Engineer: One leucine in the N-terminal helix of our target, a phage protein, has four binder side chains gathered around it in the starting model.

The target sequence is: MITDKLLMLSEKQAVTASAASTDVIDLGPIDGTVRDIGVGEPLEWFVSADTTATAAGAATVNVNLQTSADNSTWVTLASSGDLALSALTAGKRIVSQKVPQGVLRYLRLNYTVGTGPLTAGAFTSGINLDVDGNNKYYGIRSKITG

The starting design, a 77-residue minibinder, is: SWKRYILRNYGPLFRRIVRLLIRNGFSRRQARRIAFRILYYYMRRYRSPKRYHRLHLRRLRSPMMQKKLMRYVREEQ

Predicted structure:
């Protein structure tokens, strides 16, 4: 599971006000692959709620997938739009979208809280690779079942 | 054997993981055992694991990712 953890951006990150994800994914030194992550397979970014988001009044959360060439200046690649508290229930995958083109060296999320602040709310997020590899080119089942 | 398969098809990634582990205090024998375990799970988790080999090889050149790898390896032990 170590490889999967290296693709995580937030692990039960508590959010009360706007904040970036606690982790950043470094895709490594760029050799001309700024738009290519996981060549040839669909990749998606996801956000799941671990703790139901609450606020004293109305609040929204907008989750943004961001990229950077230098880990300092960030641009938004994709956005959930403003999500109401009713959409931010513990146990739900609140965002699951393809990673768009335009990816630079670094990836992160930004949680933008509108109207807030939140009184509770925690999120887990990261990048999903396609994990169904059992019907593949080299007969992996027969070679690995040792 | 599956270990021979890993060395043939994922040699560069295997060697990088082993080198990183040794640099971080693991014996050569421990480092190889851990690297085989990591790549065994890698090969089982992805539809086309060869397609992601270059991605993982590239990102493990990053000190940030190397540090995260070592943290997770130690937590798993």

Analyst: That is the target's Leu6, surrounded by the binder's Arg59, Lys68, Leu69 and Tyr72. All structures and binding outcomes here are computed, not measured. Each round is compared with the parent, the best design so far.

Engineer: Is Arg58Met/Tyr72Lys expected to enhance or reduce affinity?

Analyst: It is expected to reduce it. In binder helix 3, Arg58 hydrogen-bonds to the backbone of target Leu27 and lies against Gly28 and Pro29, all of which methionine only grazes. In helix 4, Lys72 gains a salt bridge to target Glu11 but gives up the tyrosine's contacts with Ile2 and Leu6. Either loss could be responsible.

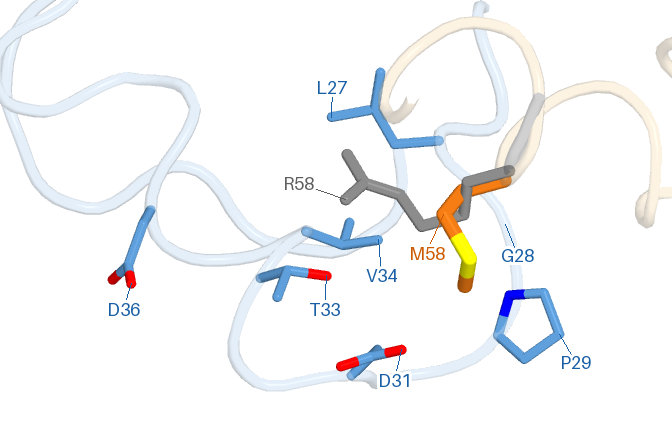
Arg58Met near Leu27, Gly28 and Pro29, with the old side chain gray, the new one orange and target residues blue. Each close-up shows one of several predicted models, with close polar atoms joined by dashes; the text counts only contacts that most of the models share.

Engineer: Can I order Arg51Ala without worrying about losing binding?

Analyst: No, binding is predicted to drop. From helix 3, Arg51 reaches target Gly40 and hydrogen-bonds to Tyr137. Alanine merely brushes Glu41, suggesting this position needs a long polar side chain.

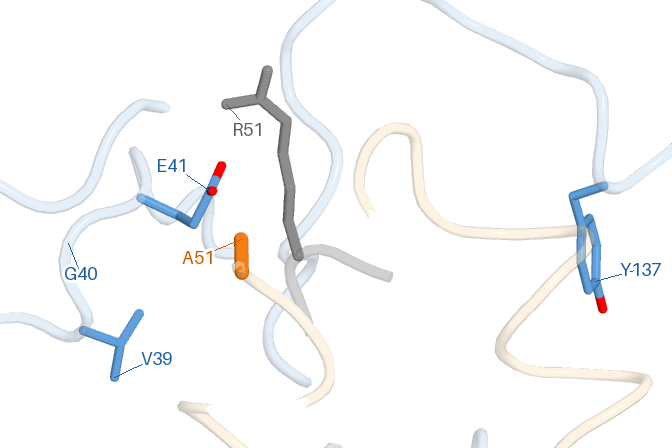
Arg51Ala near target Gly40, Glu41 and Tyr137.

Engineer: Does Arg54Ala/Lys68Tyr make this a weaker binder?

Analyst: Yes, weaker by prediction, and its placement becomes uncertain. Arg54 in helix 3 has no consistent partner, whereas Lys68 in helix 4 touches target Leu6, pairs with Asp23 and hydrogen-bonds to the Val24 backbone. Losing that flexible, charged side chain is the likelier cause, though the changes aren't separated.

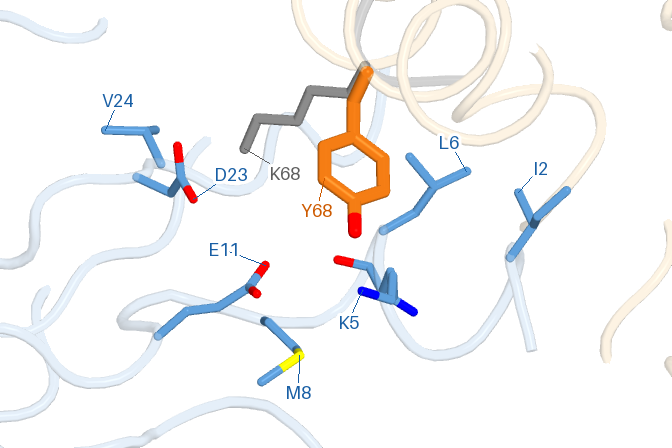
Lys68Tyr laid onto the parent's pose, near target Leu6, Asp23 and Val24.

Engineer: Which way is Met64Phe expected to move affinity?

Analyst: Sharply down, with no reliable binding arrangement predicted. Met64 in helix 4 rests against target Val24. A rigid ring may not fit where methionine can bend, but there are no dependable new contacts to confirm that.

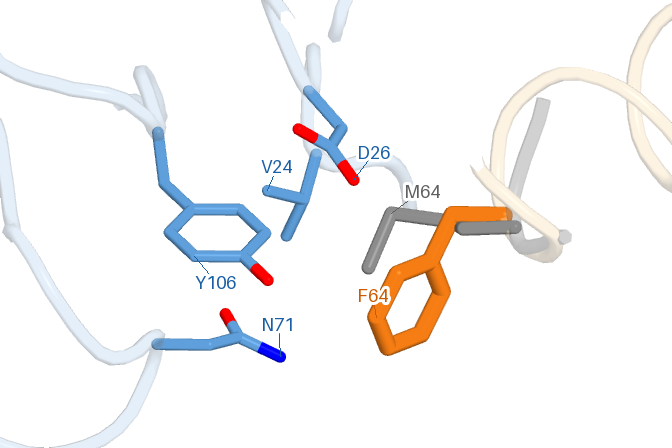
Met64Phe near target Val24, Asp26 and Tyr106.

Engineer: Could I order Tyr10Trp/His56Tyr without sacrificing binding?

Analyst: Yes, binding is predicted to improve, and this becomes the parent. In helix 3, His56 hardly reaches target Leu129. Tyrosine contacts Asp4, Leu6 and Leu129 and hydrogen-bonds to Asp4, so its ring and hydroxyl appear to suit this partly greasy, partly polar patch. Position 10 in helix 1 has no lasting target contact either way, making Tyr56 the likelier contributor, though this round can't isolate it.

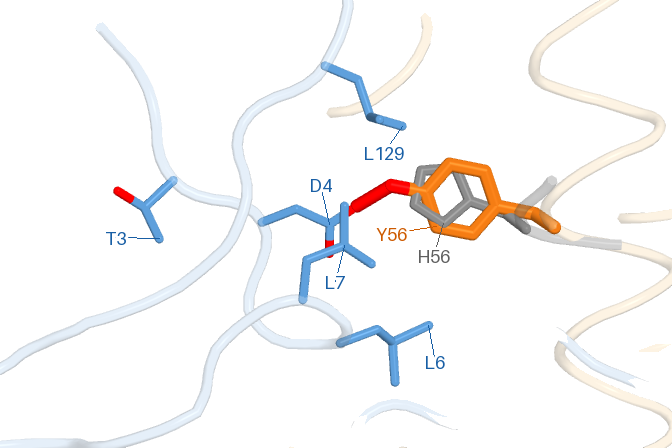
His56Tyr near target Asp4, Leu6 and Leu129.

Engineer: I wonder whether Arg59Met weakens the binder.

Analyst: It is predicted to be much stronger, in fact, so it joins the parent. Arg59 in helix 3 touches only target Leu27 by this stage, while methionine reaches both Leu7 and Leu27. Burying a charge among leucines is costly, and a flexible nonpolar chain plausibly removes that cost. The backbone of binder Ser48 also gains a hydrogen bond to target Asp130.

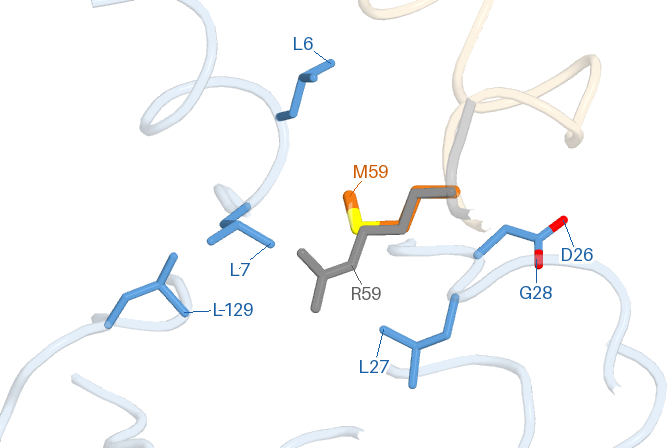
Arg59Met near target Leu6, Leu7 and Leu27.

Engineer: Should Arg51Asn/Leu60Val enhance or reduce affinity?

Analyst: Reduced affinity is expected. In this parent, Arg51 forms a salt bridge with target Glu41, which the short, neutral asparagine scarcely reaches. Also in helix 3, Val60 loses the leucine's faint contact with target Leu6. The result agrees with Arg51Ala, although valine may contribute.

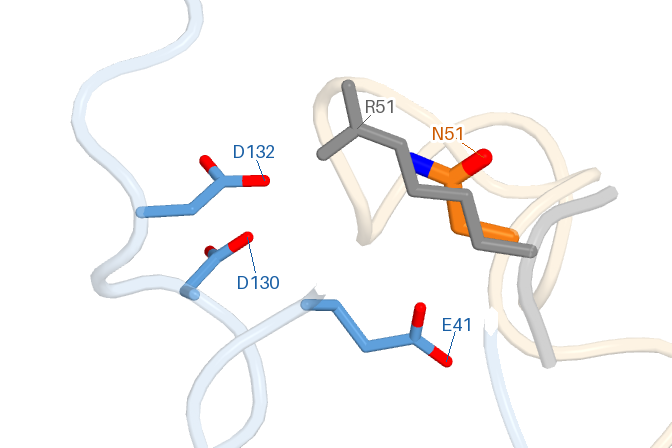
Arg51Asn near target Glu41, Asp130 and Asp132.

Engineer: Is Gln30Glu safe to order, as far as binding goes?

Analyst: Yes, predicted binding holds steady, and the parent stays. Neither side chain at this helix 2 position engages the target, so the added charge probably has little to act on.

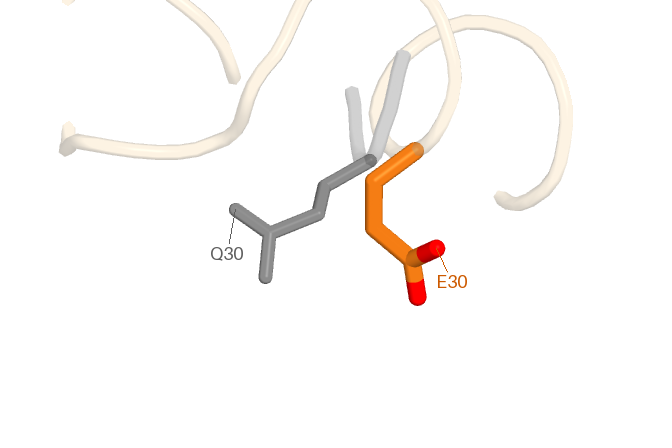
Gln30Glu, with no target residue close enough to draw.

Engineer: Would Lys50Ile/Leu55Glu give a weaker binder?

Analyst: Yes, a weaker one is predicted. Both sit in helix 3, where position 50 has no regular partner before or after. Leu55 grazes target Leu27, and glutamate grazes Ile37 instead. A carboxylate may be unwelcome near those nonpolar residues, but such light contacts explain little. Binder Tyr56 also loses the hydrogen bond it makes in this parent to the target's Thr3 backbone.

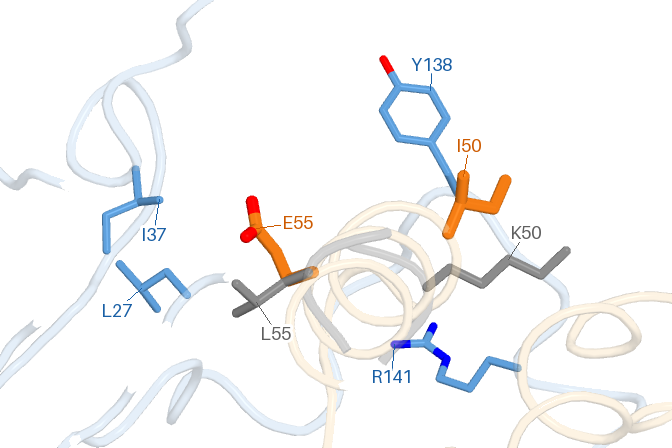
Leu55Glu and Lys50Ile near target Leu27, Ile37, Tyr138 and Arg141.

Engineer: What is expected of Met65Phe, more affinity or less?

Analyst: Less is expected. Met65 in helix 4 spans target Leu6, Ile25 and Asp26, while phenylalanine keeps only Leu6. The flexible chain seems to follow this surface better than a flat ring does.

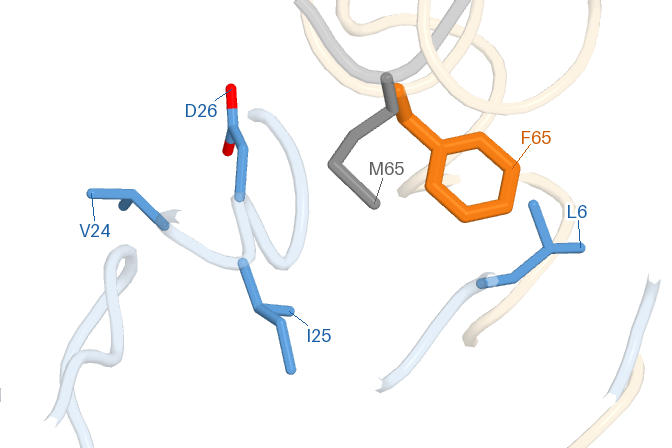
Met65Phe near target Leu6, Ile25 and Asp26.

Engineer: Can I order Leu55Asn/Tyr72Thr and keep the binding?

Analyst: No, the prediction is a drop. Asn55 gains contact with target Ile37 and a hydrogen bond to the Arg35 backbone. Thr72 still touches target Ile2 and Lys5 but loses the tyrosine's contact and hydrogen bond with Glu11. The lost reach may outweigh the gain, though neither change appears alone.

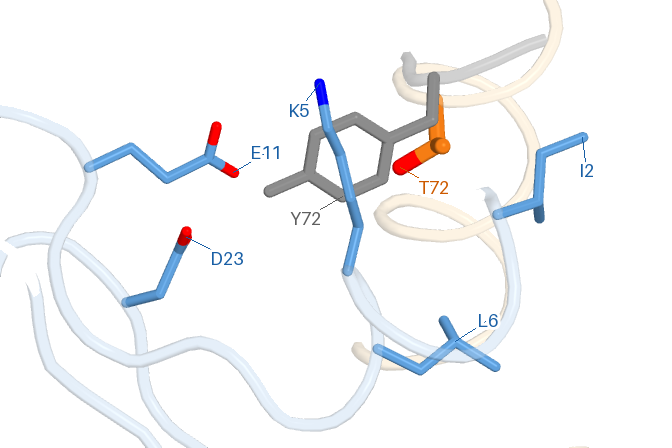
Tyr72Thr near target Ile2, Lys5 and Glu11.

Engineer: Is the binder any weaker with Tyr56Leu?

Analyst: Yes, it is modelled as weaker. Tyr56 lies against target Thr3, Leu6 and Leu129 and hydrogen-bonds to the Thr3 backbone, whereas leucine holds none of these. Since histidine also falls short of most of this patch, the position seems to need tyrosine's reach and perhaps its hydroxyl.

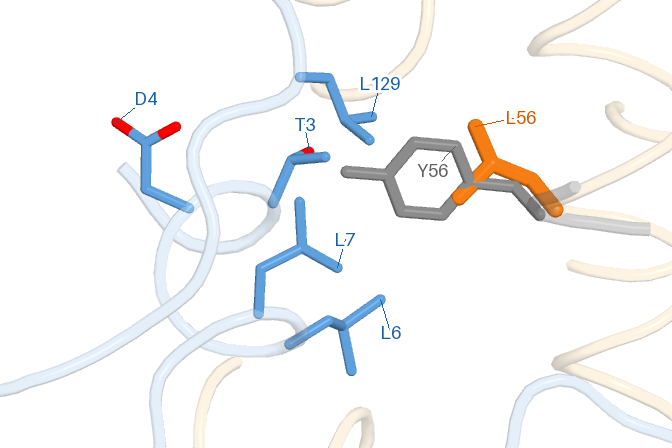
Tyr56Leu near target Thr3, Leu6 and Leu129.

Engineer: Is Arg51Asn/Ser62Asn expected to raise or lower affinity?

Analyst: It is expected to lower it greatly, and the binder shifts on the target. Asn51 trades the salt bridge with target Glu41 for contact and a backbone hydrogen bond with Val39. In the loop after helix 3, Asn62 keeps serine's hydrogen bond to target Asp26 and adds one to Arg105. The fall exceeds that of Arg51Asn/Leu60Val, so the larger residue at 62 may help displace the binder despite its extra bond.

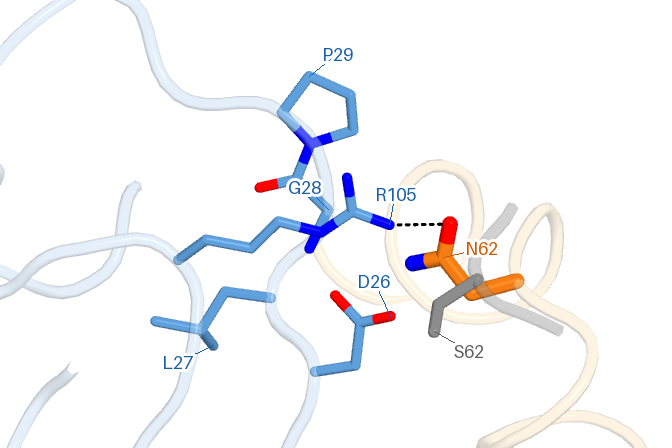
Ser62Asn near target Asp26 and Arg105.

Engineer: Could I order Arg44Met without giving up binding?

Analyst: Yes, predicted binding is about level. Arg44 in helix 2 has no stable partner. Methionine picks up target Ile140, but this apparently peripheral contact brings no net gain, so the parent stays.

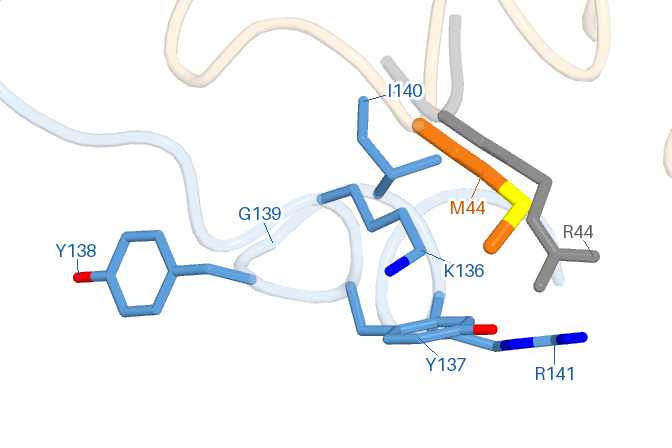
Arg44Met near target Tyr138, Gly139 and Ile140.

Engineer: Does Arg44Lys weaken it?

Analyst: Not weaker, just equivalent in the prediction, and not carried forward. Lysine keeps the charge and, like arginine, finds no lasting hold on the target.

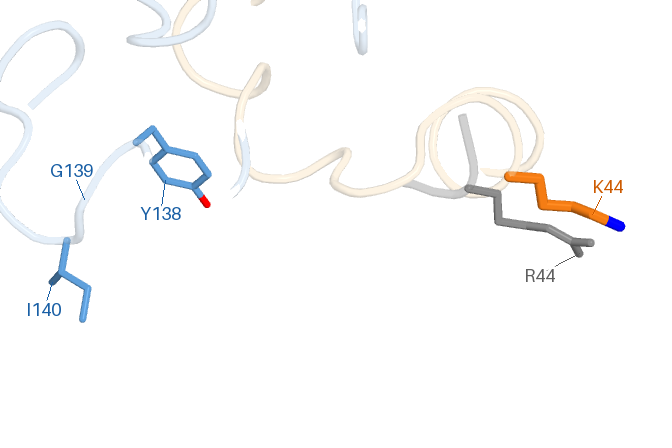
Arg44Lys near target Tyr138, Gly139 and Ile140.

Engineer: Should Tyr41Glu enhance affinity or reduce it?

Analyst: Neither is expected, so the parent stands. Tyrosine and glutamate at this helix 2 position both touch target Met1, which suggests that the contact doesn't require a ring.

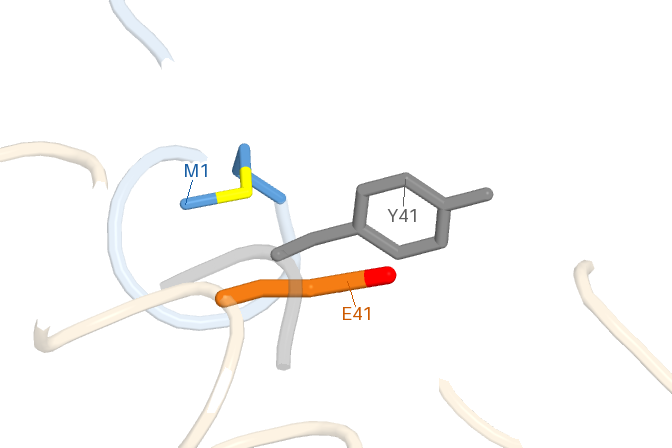
Tyr41Glu beside target Met1.

Engineer: Can I order Arg44Leu without risking binding?

Analyst: Yes, binding is predicted to hold, again leaving the parent in place. Leucine, like arginine, makes no persistent target contact. With charged and nonpolar residues faring alike, position 44 looks permissive.

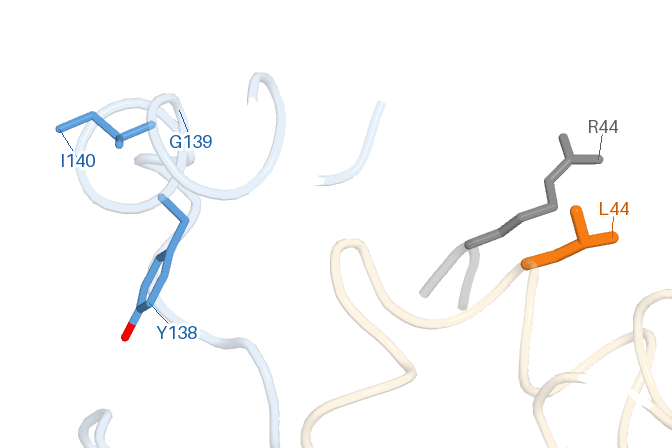
Arg44Leu near target Tyr138, Gly139 and Ile140.

Engineer: Might Tyr5His/Arg58Asn make a weaker binder?

Analyst: It is predicted to be equivalent and isn't kept. Position 5 in helix 1 has no regular target contact either way. Asn58 loses arginine's salt bridge to target Asp36 and its contact with Ile30, but keeps the Leu27 backbone hydrogen bond and adds another to Pro29. Bonding to this loop's backbone, which Met58 fails to do, may matter more than charge, though both replacements come paired with other changes.

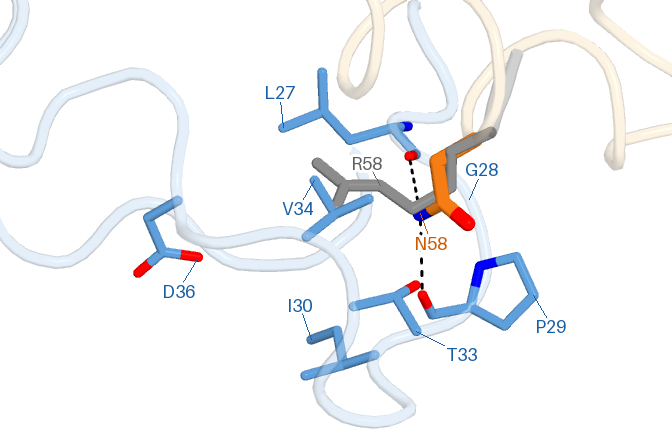
Arg58Asn near target Leu27, Pro29 and Asp36.

Engineer: Which design comes out best overall?

Analyst: The one carrying Tyr10Trp/His56Tyr/Arg59Met. It is predicted to bind far better than the start, with a confidently modelled interface.

Its sequence is: SWKRYILRNWGPLFRRIVRLLIRNGFSRRQARRIAFRILYYYMRRYRSPKRYHRLYLRMLRSPMMQKKLMRYVREEQ

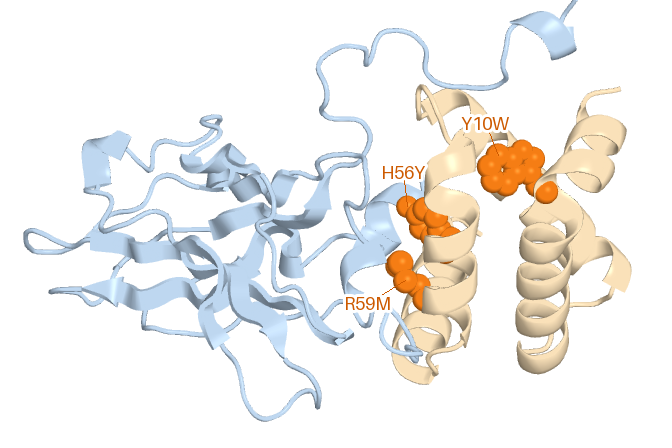
The final complex, with the target pale blue, the binder pale orange and side chains that differ from the start as orange spheres.

Engineer: So what does this target want from a binder?

Analyst: The predictions favor covering its leucines with well-fitted, uncharged side chains: tyrosine at binder position 56 against Leu6 and Leu129, methionine at 59 against Leu7 and Leu27, and methionines at 64 and 65 along Val24 to Asp26.

Around that core, they favor long polar reach, clearest for binder Arg51 pairing with target Glu41. Paired changes give more tentative support to binder Lys68 near target Leu6 and Asp23, Tyr72 spanning Ile2 to Glu11, a small serine at 62 beside Asp26, and a hydrogen-bond donor at 58 for the Leu27 backbone.

They argue against a charge at binder position 59, phenylalanine at 64 or 65, shortening 51 or 56, and possibly polar residues at 55. Positions 30, 41 and 44 tolerate the replacements tried, with no predicted gain.